User: Which surface of the target does this nanobody cover? The target is an antitoxin VbhA domain-containing protein from Microvirga.

Target: MTYSRDTTAISEITGQAVNTWSEEWQHECEARAVLKMSKEERDRFFNGKKDADGKTIDRGVISIRGLKSAEQIRTTVERMQVARG

Starting nanobody: QVQLVETGGGLVQPGGSLRLSCTASGFTFDDYDLNWVRQAPGKGLEWLSGIIAGKHLRVYADSVKGRFTISRDNAKNTLYLQMNSLQPDDTAVYFCAKKVRYDDDDDDDYEGFAYWGQGTQVTVSS

Computed backbone of the complex, before any changes:
């Protein structure tokens, strides 16, 4: 198998080249997916979901990764929205 | 020692399906977000999907949403990618990747994934 780890792409947030194997690029990619979520999907992503009996179906990013990580994603999504105009 | 081993790649016709597996060892599987990424010939790494620790919260890139499904079986230490409706553009080497939890690294100075497998080749062609 052949692959290259020195590949880059242009960040839509900064306009600068970013290594596509970097955490920065993967974080931006995740934020892009979150940006495309409906309001209900995004709420579930951050806050999770419970069924009618009150049992947890999803715990959400706030519960799993913590509030700090959740706010970093939210901030990245907001920066992406601003960059798009 | 952390190891990730991708399997399940191969040659498939357009419209076909394929299931990739990533078997993990050397770490507490349940504690980490896991991801699938791919690199097509001559292209950069494309992030495809992630599954958050705890196995229920899944995120997909727009290019694969609705066609690919990420899942994990924590009892088998195995991450899966079910790929349906495959097209020639899906031809790539597919990797599973493990990230450090965000609480363990508070800054945006990550150098990328901490660990990844050797990759498995998927070729979609008549």
């Amino acid at each position: 198998m052949t692959y290259s780890r020195d590949t880059t792409a242009i960040s839509e947030i900064t306009g600068q080249a970013v290594n596509t194997w970097s955490e920065e690029w993967q974080h931006e990619c995740e934020a892009r997916a979150v940006l495309k979520m409906s309001k209900e999907e995004r709420d579930r992503f951050f806050n999770g979901k419970k069924d009618a009996d009150g049992k947890t179906i999803d715990r959400g990013v706030i519960s799993i990764r913590g509030l700090k990580s959740a706010e970093q994603i939210r901030t990245t999504v907001e920066r992406m929205q601003v960059a798009r105009g | 020692q952390v190891q990730l081993v991708e399997t399940g790649g191969g040659l498939v016709q357009p419209g076909g399906s394929l299931r990739l597996s990533c078997t993990a060892s050397g770490f507490t599987f349940d504690d980490y977000d896991l991801n699938w990424v791919r690199q097509a010939p001559g292209k950069g790494l494309e992030w495809l999907s992630g599954i958050i620790a705890g196995k229920h919260l899944r995120v997909y890139a727009d290019s694969v949403k609705g066609r690919f499904t990420i899942s994990r079986d924590n009892a088998k230490n195995t991450l899966y990618l079910q790929m349906n409706s495959l097209q020639p553009d899906d031809t790539a080497v597919y990797f599973c990747a493990k990230k450090v939890r965000y609480d363990d690294d508070d800054d945006d100075d990550y150098e990328g994934f901490a660990y990844w497998g050797q990759g498995t080749q998927v070729t979609v062609s008549s």

Model: It covers the target's N-terminal loop and a largely helical face. Numbering each chain sequentially, without an antibody scheme, the binder's framework lies against target Y3, W21 and A33, CDR2 meets target M37, F45 and I64, and CDR1 and CDR3 reach target R65. All structures and binding outcomes here are computed predictions, not measurements.

User: Binder Y110 in CDR3 rests against target E23. Does Y110A tighten or loosen binding?

Model: Seemingly neither, in the prediction. Alanine makes no lasting contact and binder F113 leaves target Q26, so both contacts look dispensable. The starting design remains the baseline.

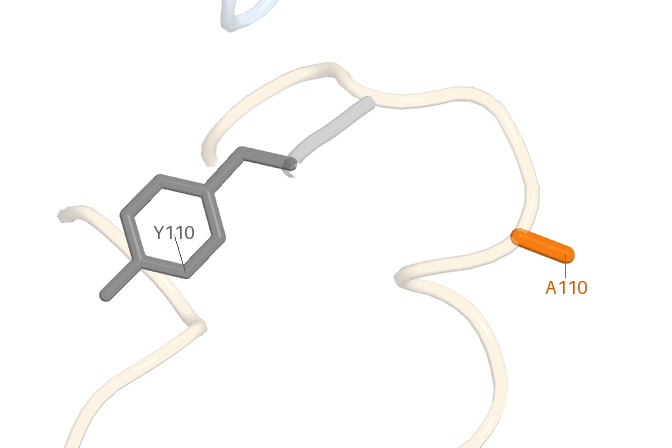
Y110A, with the old binder laid onto the new pose, the old side chain gray and the new orange; target residues, blue in close-ups, are too distant to appear. Dashes in these pictures mark polar contacts in a single prediction; only those that persist from model to model count as bonds in the text.

User: Binder R101 in CDR3 has no steady partner. Is the R101Y mutant going to bind worse?

Model: No, it is predicted to bind better. Tyrosine lies against target I64 and R65, where a neutral ring probably fits better than another positive charge. This becomes the baseline.

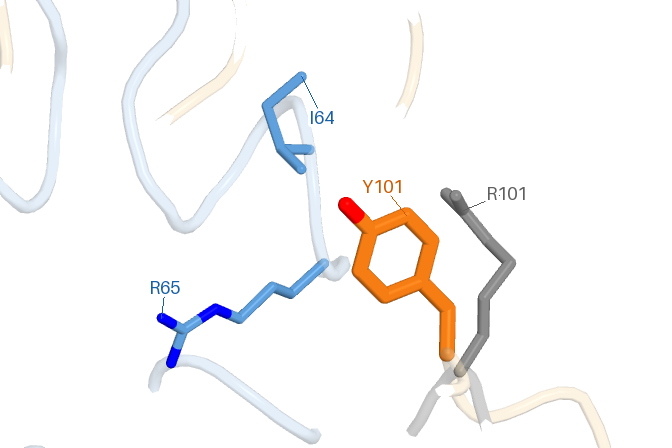
R101Y beside target I64 and R65.

User: Binder H56 in CDR2 grazes target R44, I57 and D58; in CDR3, Y110 grazes target E23 and A114 has no stable contact. Up, down or flat: how does H56N/Y110D/A114T affect binding?

Model: Up, as modelled, and all three carry forward. N56 meets target I57 and forms a backbone hydrogen bond with D58. D110 brushes target Q72, and T114 hydrogen-bonds to target E23. Binder K99 switches its salt bridge from target E30 to E23, while binder Y101 gains a hydrogen bond to target R65. The added polar bonds may explain the gain, though no replacement can be credited alone.

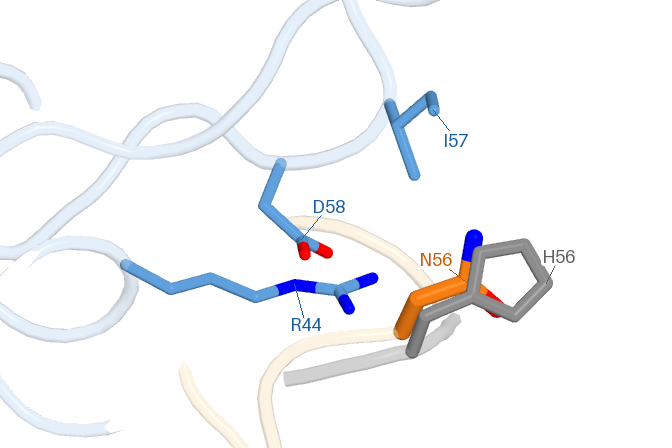
H56N with target R44, I57 and D58.

User: Binder L57 in CDR2 nestles against target R44, F45, D58 and G60, with a backbone bond to D58. Would L57K be an upgrade?

Model: No, a large predicted downgrade. The mutant cannot be placed reliably, so its contacts are unknown. Lysine's charge is probably hard to bury beside target F45.

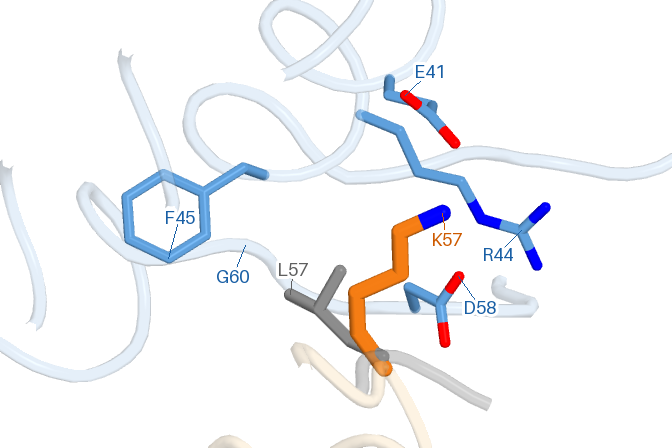
L57K laid onto the earlier pose, with target E41, R44, F45, D58 and G60.

User: Binder Y101 leans on target R65 and hydrogen-bonds to it. With Y101D, is binding tightened or loosened?

Model: Loosened, by the look of the model. Aspartate holds no steady contact, and binder K99 and T114 each lose a bond to target E23. An opposite charge apparently cannot replace the ring's reach and packing.

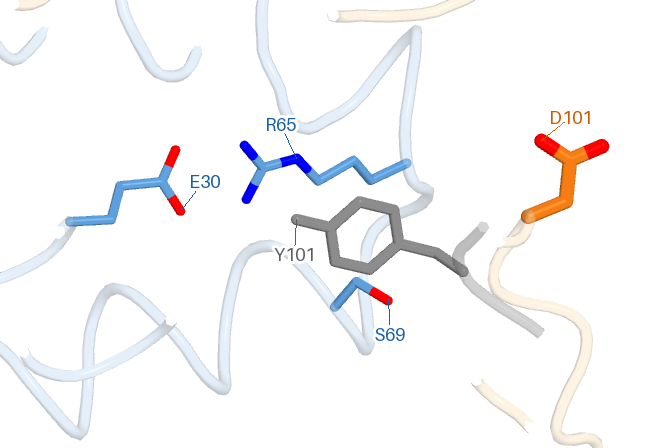
Y101D with target E30, R65 and S69.

User: Binder G112 in CDR3 only skims target E23. Will G112Y bind worse?

Model: No, about equally, the prediction says. Tyrosine presses against target E23 and hydrogen-bonds to Q72, but binder K99 loses its salt bridge to E23. These may cancel, and the baseline stays.

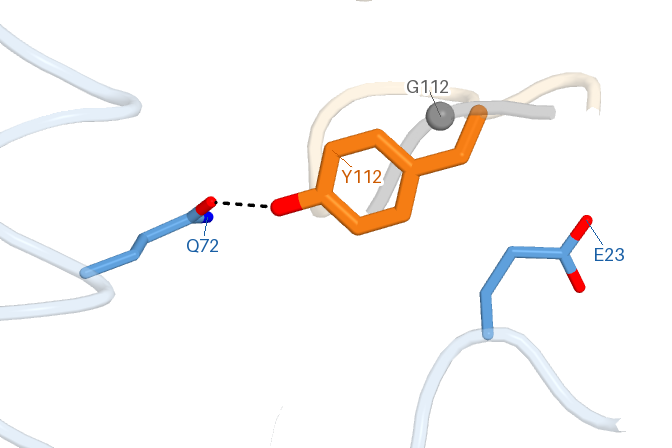
G112Y with target E23 and Q72.

User: Binder D30 in CDR1 and V100 in CDR3 lack steady contacts, while Y101 holds target R65. Is binding up, down or flat with D30S/V100R/Y101R?

Model: Predicted to go far down. S30 stays unengaged, R100 just reaches target E23, and R101 merely brushes target I64. Binder T114 also loses its backbone bond to target E23. Losing the tyrosine is a plausible cause, but this mutant does not isolate it.

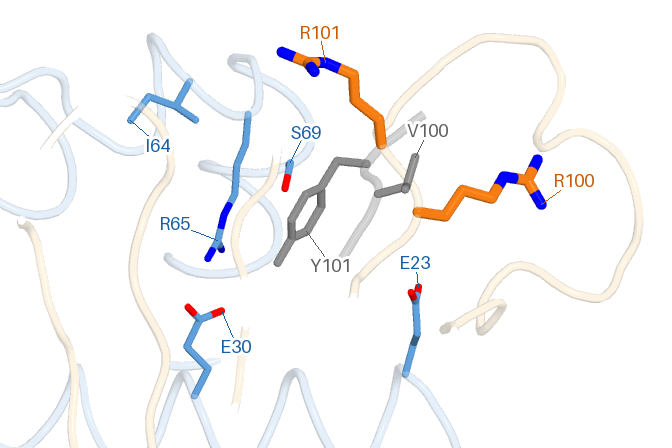
Y101R and V100R with target E23, E30, I64, R65 and S69.

User: Binder T114 hydrogen-bonds to target E23 through backbone and side chain. Suppose someone swaps in T114K. Is that an upgrade?

Model: No, a computed downgrade. Lysine finds no lasting partner, and binder K99 returns from target E23 to E30. Threonine's short hydrogen-bonding geometry seems to matter more than complementary charge.

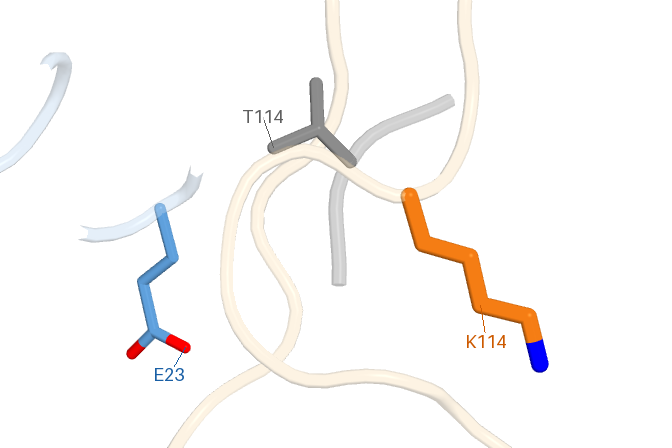
T114K with target E23.

User: Binder K55 in CDR2 lightly touches target I57 and D58. Does K55V tighten or loosen binding?

Model: It loosens it greatly in the model. Valine settles against target D58 and R59, while binder L57 loses contact with D58. The contacts do not readily explain so large a drop.

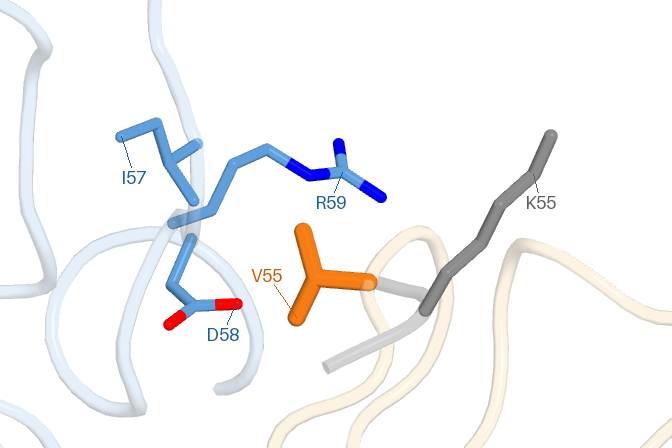
K55V with target I57, D58 and R59.

User: Back at binder G112, which skims target E23, is G112S going to bind worse?

Model: No, better binding is expected, making this the baseline. Serine hydrogen-bonds to target E23, and binder W47 and E111 gain contact with target E30 and Q72, respectively. Unlike tyrosine, serine is probably small enough to add a bond without disturbing binder K99.

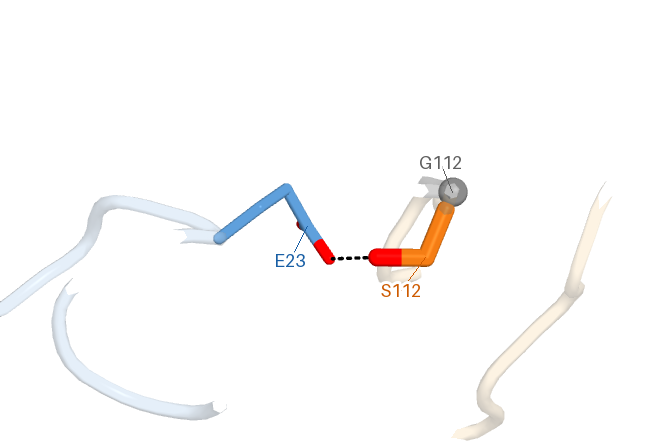
G112S with target E23.

User: Binder D106 in CDR3 has a backbone hydrogen bond with target K68. Up, down or flat for D106Y?

Model: Flat, as predicted. Tyrosine only grazes target K68, suggesting that the bond contributes little. The baseline keeps aspartate.

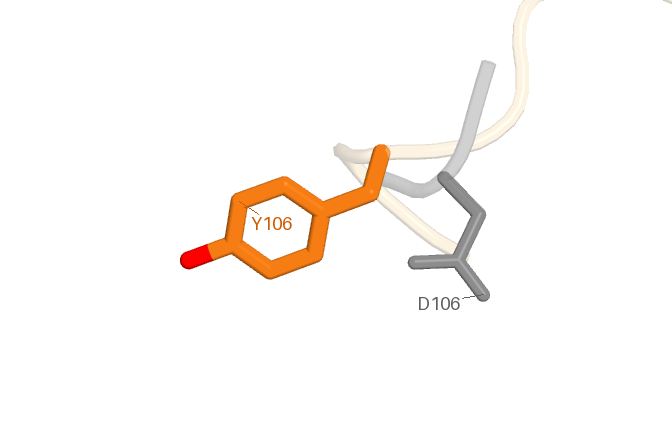
D106Y, with no target residue near enough to draw.

User: Binder Y101 still packs and hydrogen-bonds with target R65. Would Y101R alone be an upgrade?

Model: No, a steep modelled downgrade. Arginine touches target R65 and bonds to the backbone of I64, but sits near positive target R59. Binder I52 loses target I64, and binder N56 loses its bond to target D58. Charge repulsion and a loosened CDR2 are likely contributors.

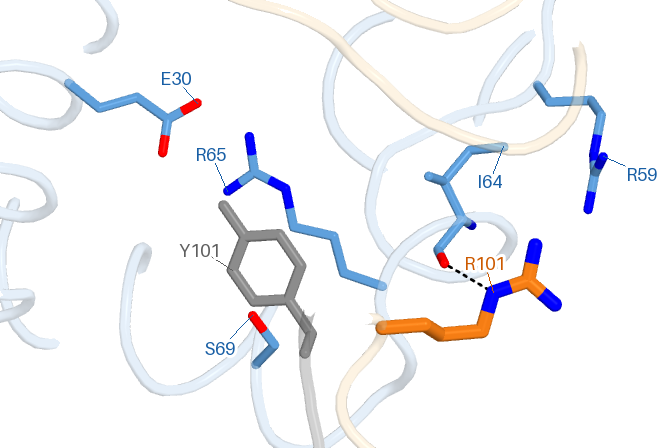
Y101R with target E30, R59, I64, R65 and S69.

User: Binder D33 in CDR1 forms a salt bridge with target R65. In CDR3, D103 skims target R65 through K68, and F113 skims target E23. Does D33G/D103S/F113I tighten or loosen binding?

Model: It is predicted to loosen it sharply. G33 loses the bridge, while S103 and I113 only brush target R65 and E23, respectively. Binder W47, I52 and E111 also lose contacts. The missing bridge is a reasonable suspect, though the three effects cannot be separated.

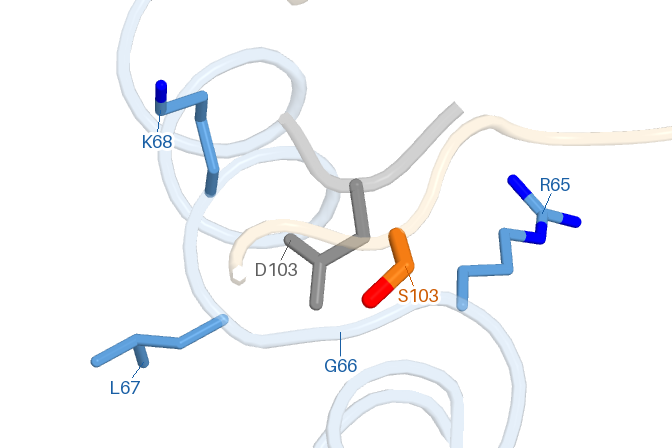
D103S with target R65, G66, L67 and K68.

User: Binder K55 has just its light contact with target I57 and D58. Will K55F bind worse?

Model: Yes, far worse in the prediction. Phenylalanine reaches target M37, R44, F45 and D58, but binder W47, I52 and N56 each lose an interaction. Since valine also fares badly, lysine's polarity or charge near target D58 may matter more than added packing.

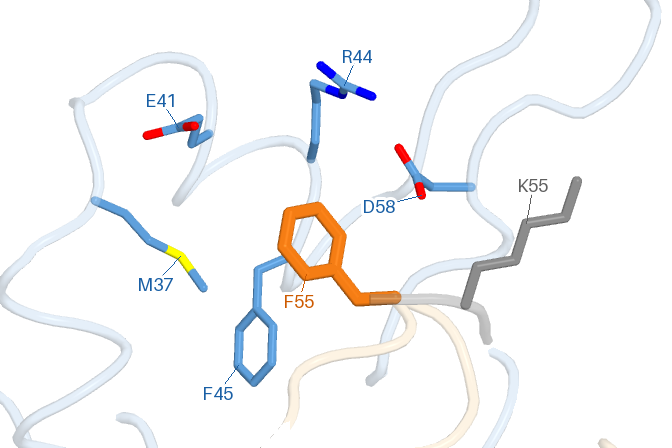
K55F, with the old binder laid onto the new pose, beside target M37, E41, R44, F45 and D58.

User: Binder E111 in CDR3 forms a salt bridge with target K68 and rests on Q72. Up, down or flat for E111Y?

Model: Computed binding is flat, so the baseline holds. Tyrosine keeps target Q72 but loses the bridge, and binder N56 loses its bond to target D58. New contacts from binder Y101, Y102 and D103 around target K68 and S69 may compensate.

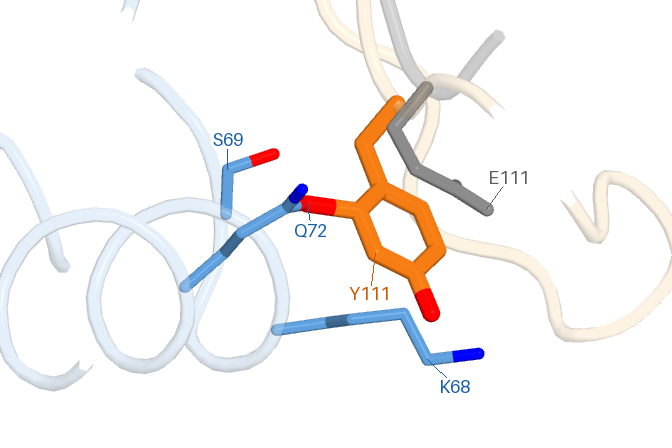
E111Y with target K68, S69 and Q72.

User: In the binder's CDR3, Y101 holds target R65, Y102 brushes target S69, and D104 has a backbone bond with target K68. Would Y101A/Y102S/D104E be an upgrade?

Model: No, a large predicted downgrade. None of the three keeps a steady contact, the binder shifts, and its W47, I52 and N56 lose interactions. Removing the ring at 101 plausibly contributes, but the other replacements may too.

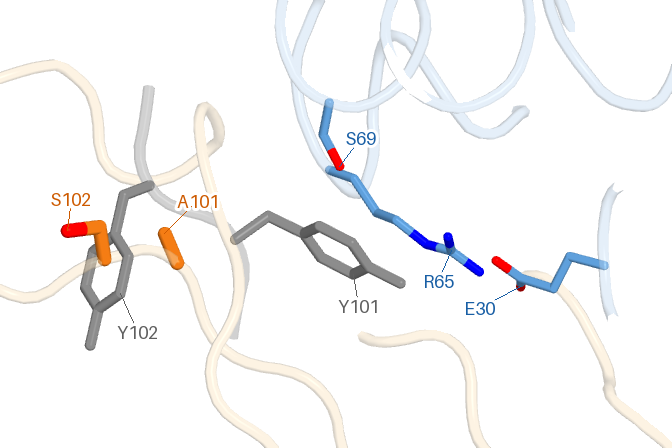
Y101A and Y102S with target E30, R65 and S69.

User: Which design ranks best overall?

Model: The one carrying H56N/R101Y/Y110D/G112S/A114T. It is predicted to bind far better than the start, with a confidently modelled interface.

Its sequence: QVQLVETGGGLVQPGGSLRLSCTASGFTFDDYDLNWVRQAPGKGLEWLSGIIAGKNLRVYADSVKGRFTISRDNAKNTLYLQMNSLQPDDTAVYFCAKKVYYDDDDDDDDESFTYWGQGTQVTVSS

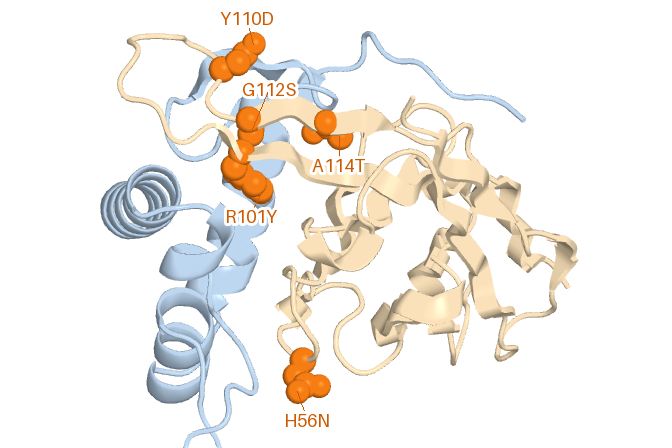
The final complex, with the target pale blue, the binder pale orange and side chains that differ from the start as orange spheres.

User: What does this target want from a binder?

Model: The predictions favor tyrosine at binder 101 against target R65, probably supported by binder D33's salt bridge. Around target E23, they favor small hydroxyl side chains, binder S112 and T114, alongside K99. In CDR2, they favor hydrophobic L57 against target F45 and lysine at 55. Binder framework residues L45, W47, F95 and W116 also supply packing, though no mutant tests them.

Binder positions 106, 110 and 111 appear tolerant. The predictions argue against arginine or aspartate at binder 101, lysine at 57 or 114, and hydrophobic replacements at 55, where added packing comes at the cost of existing interactions.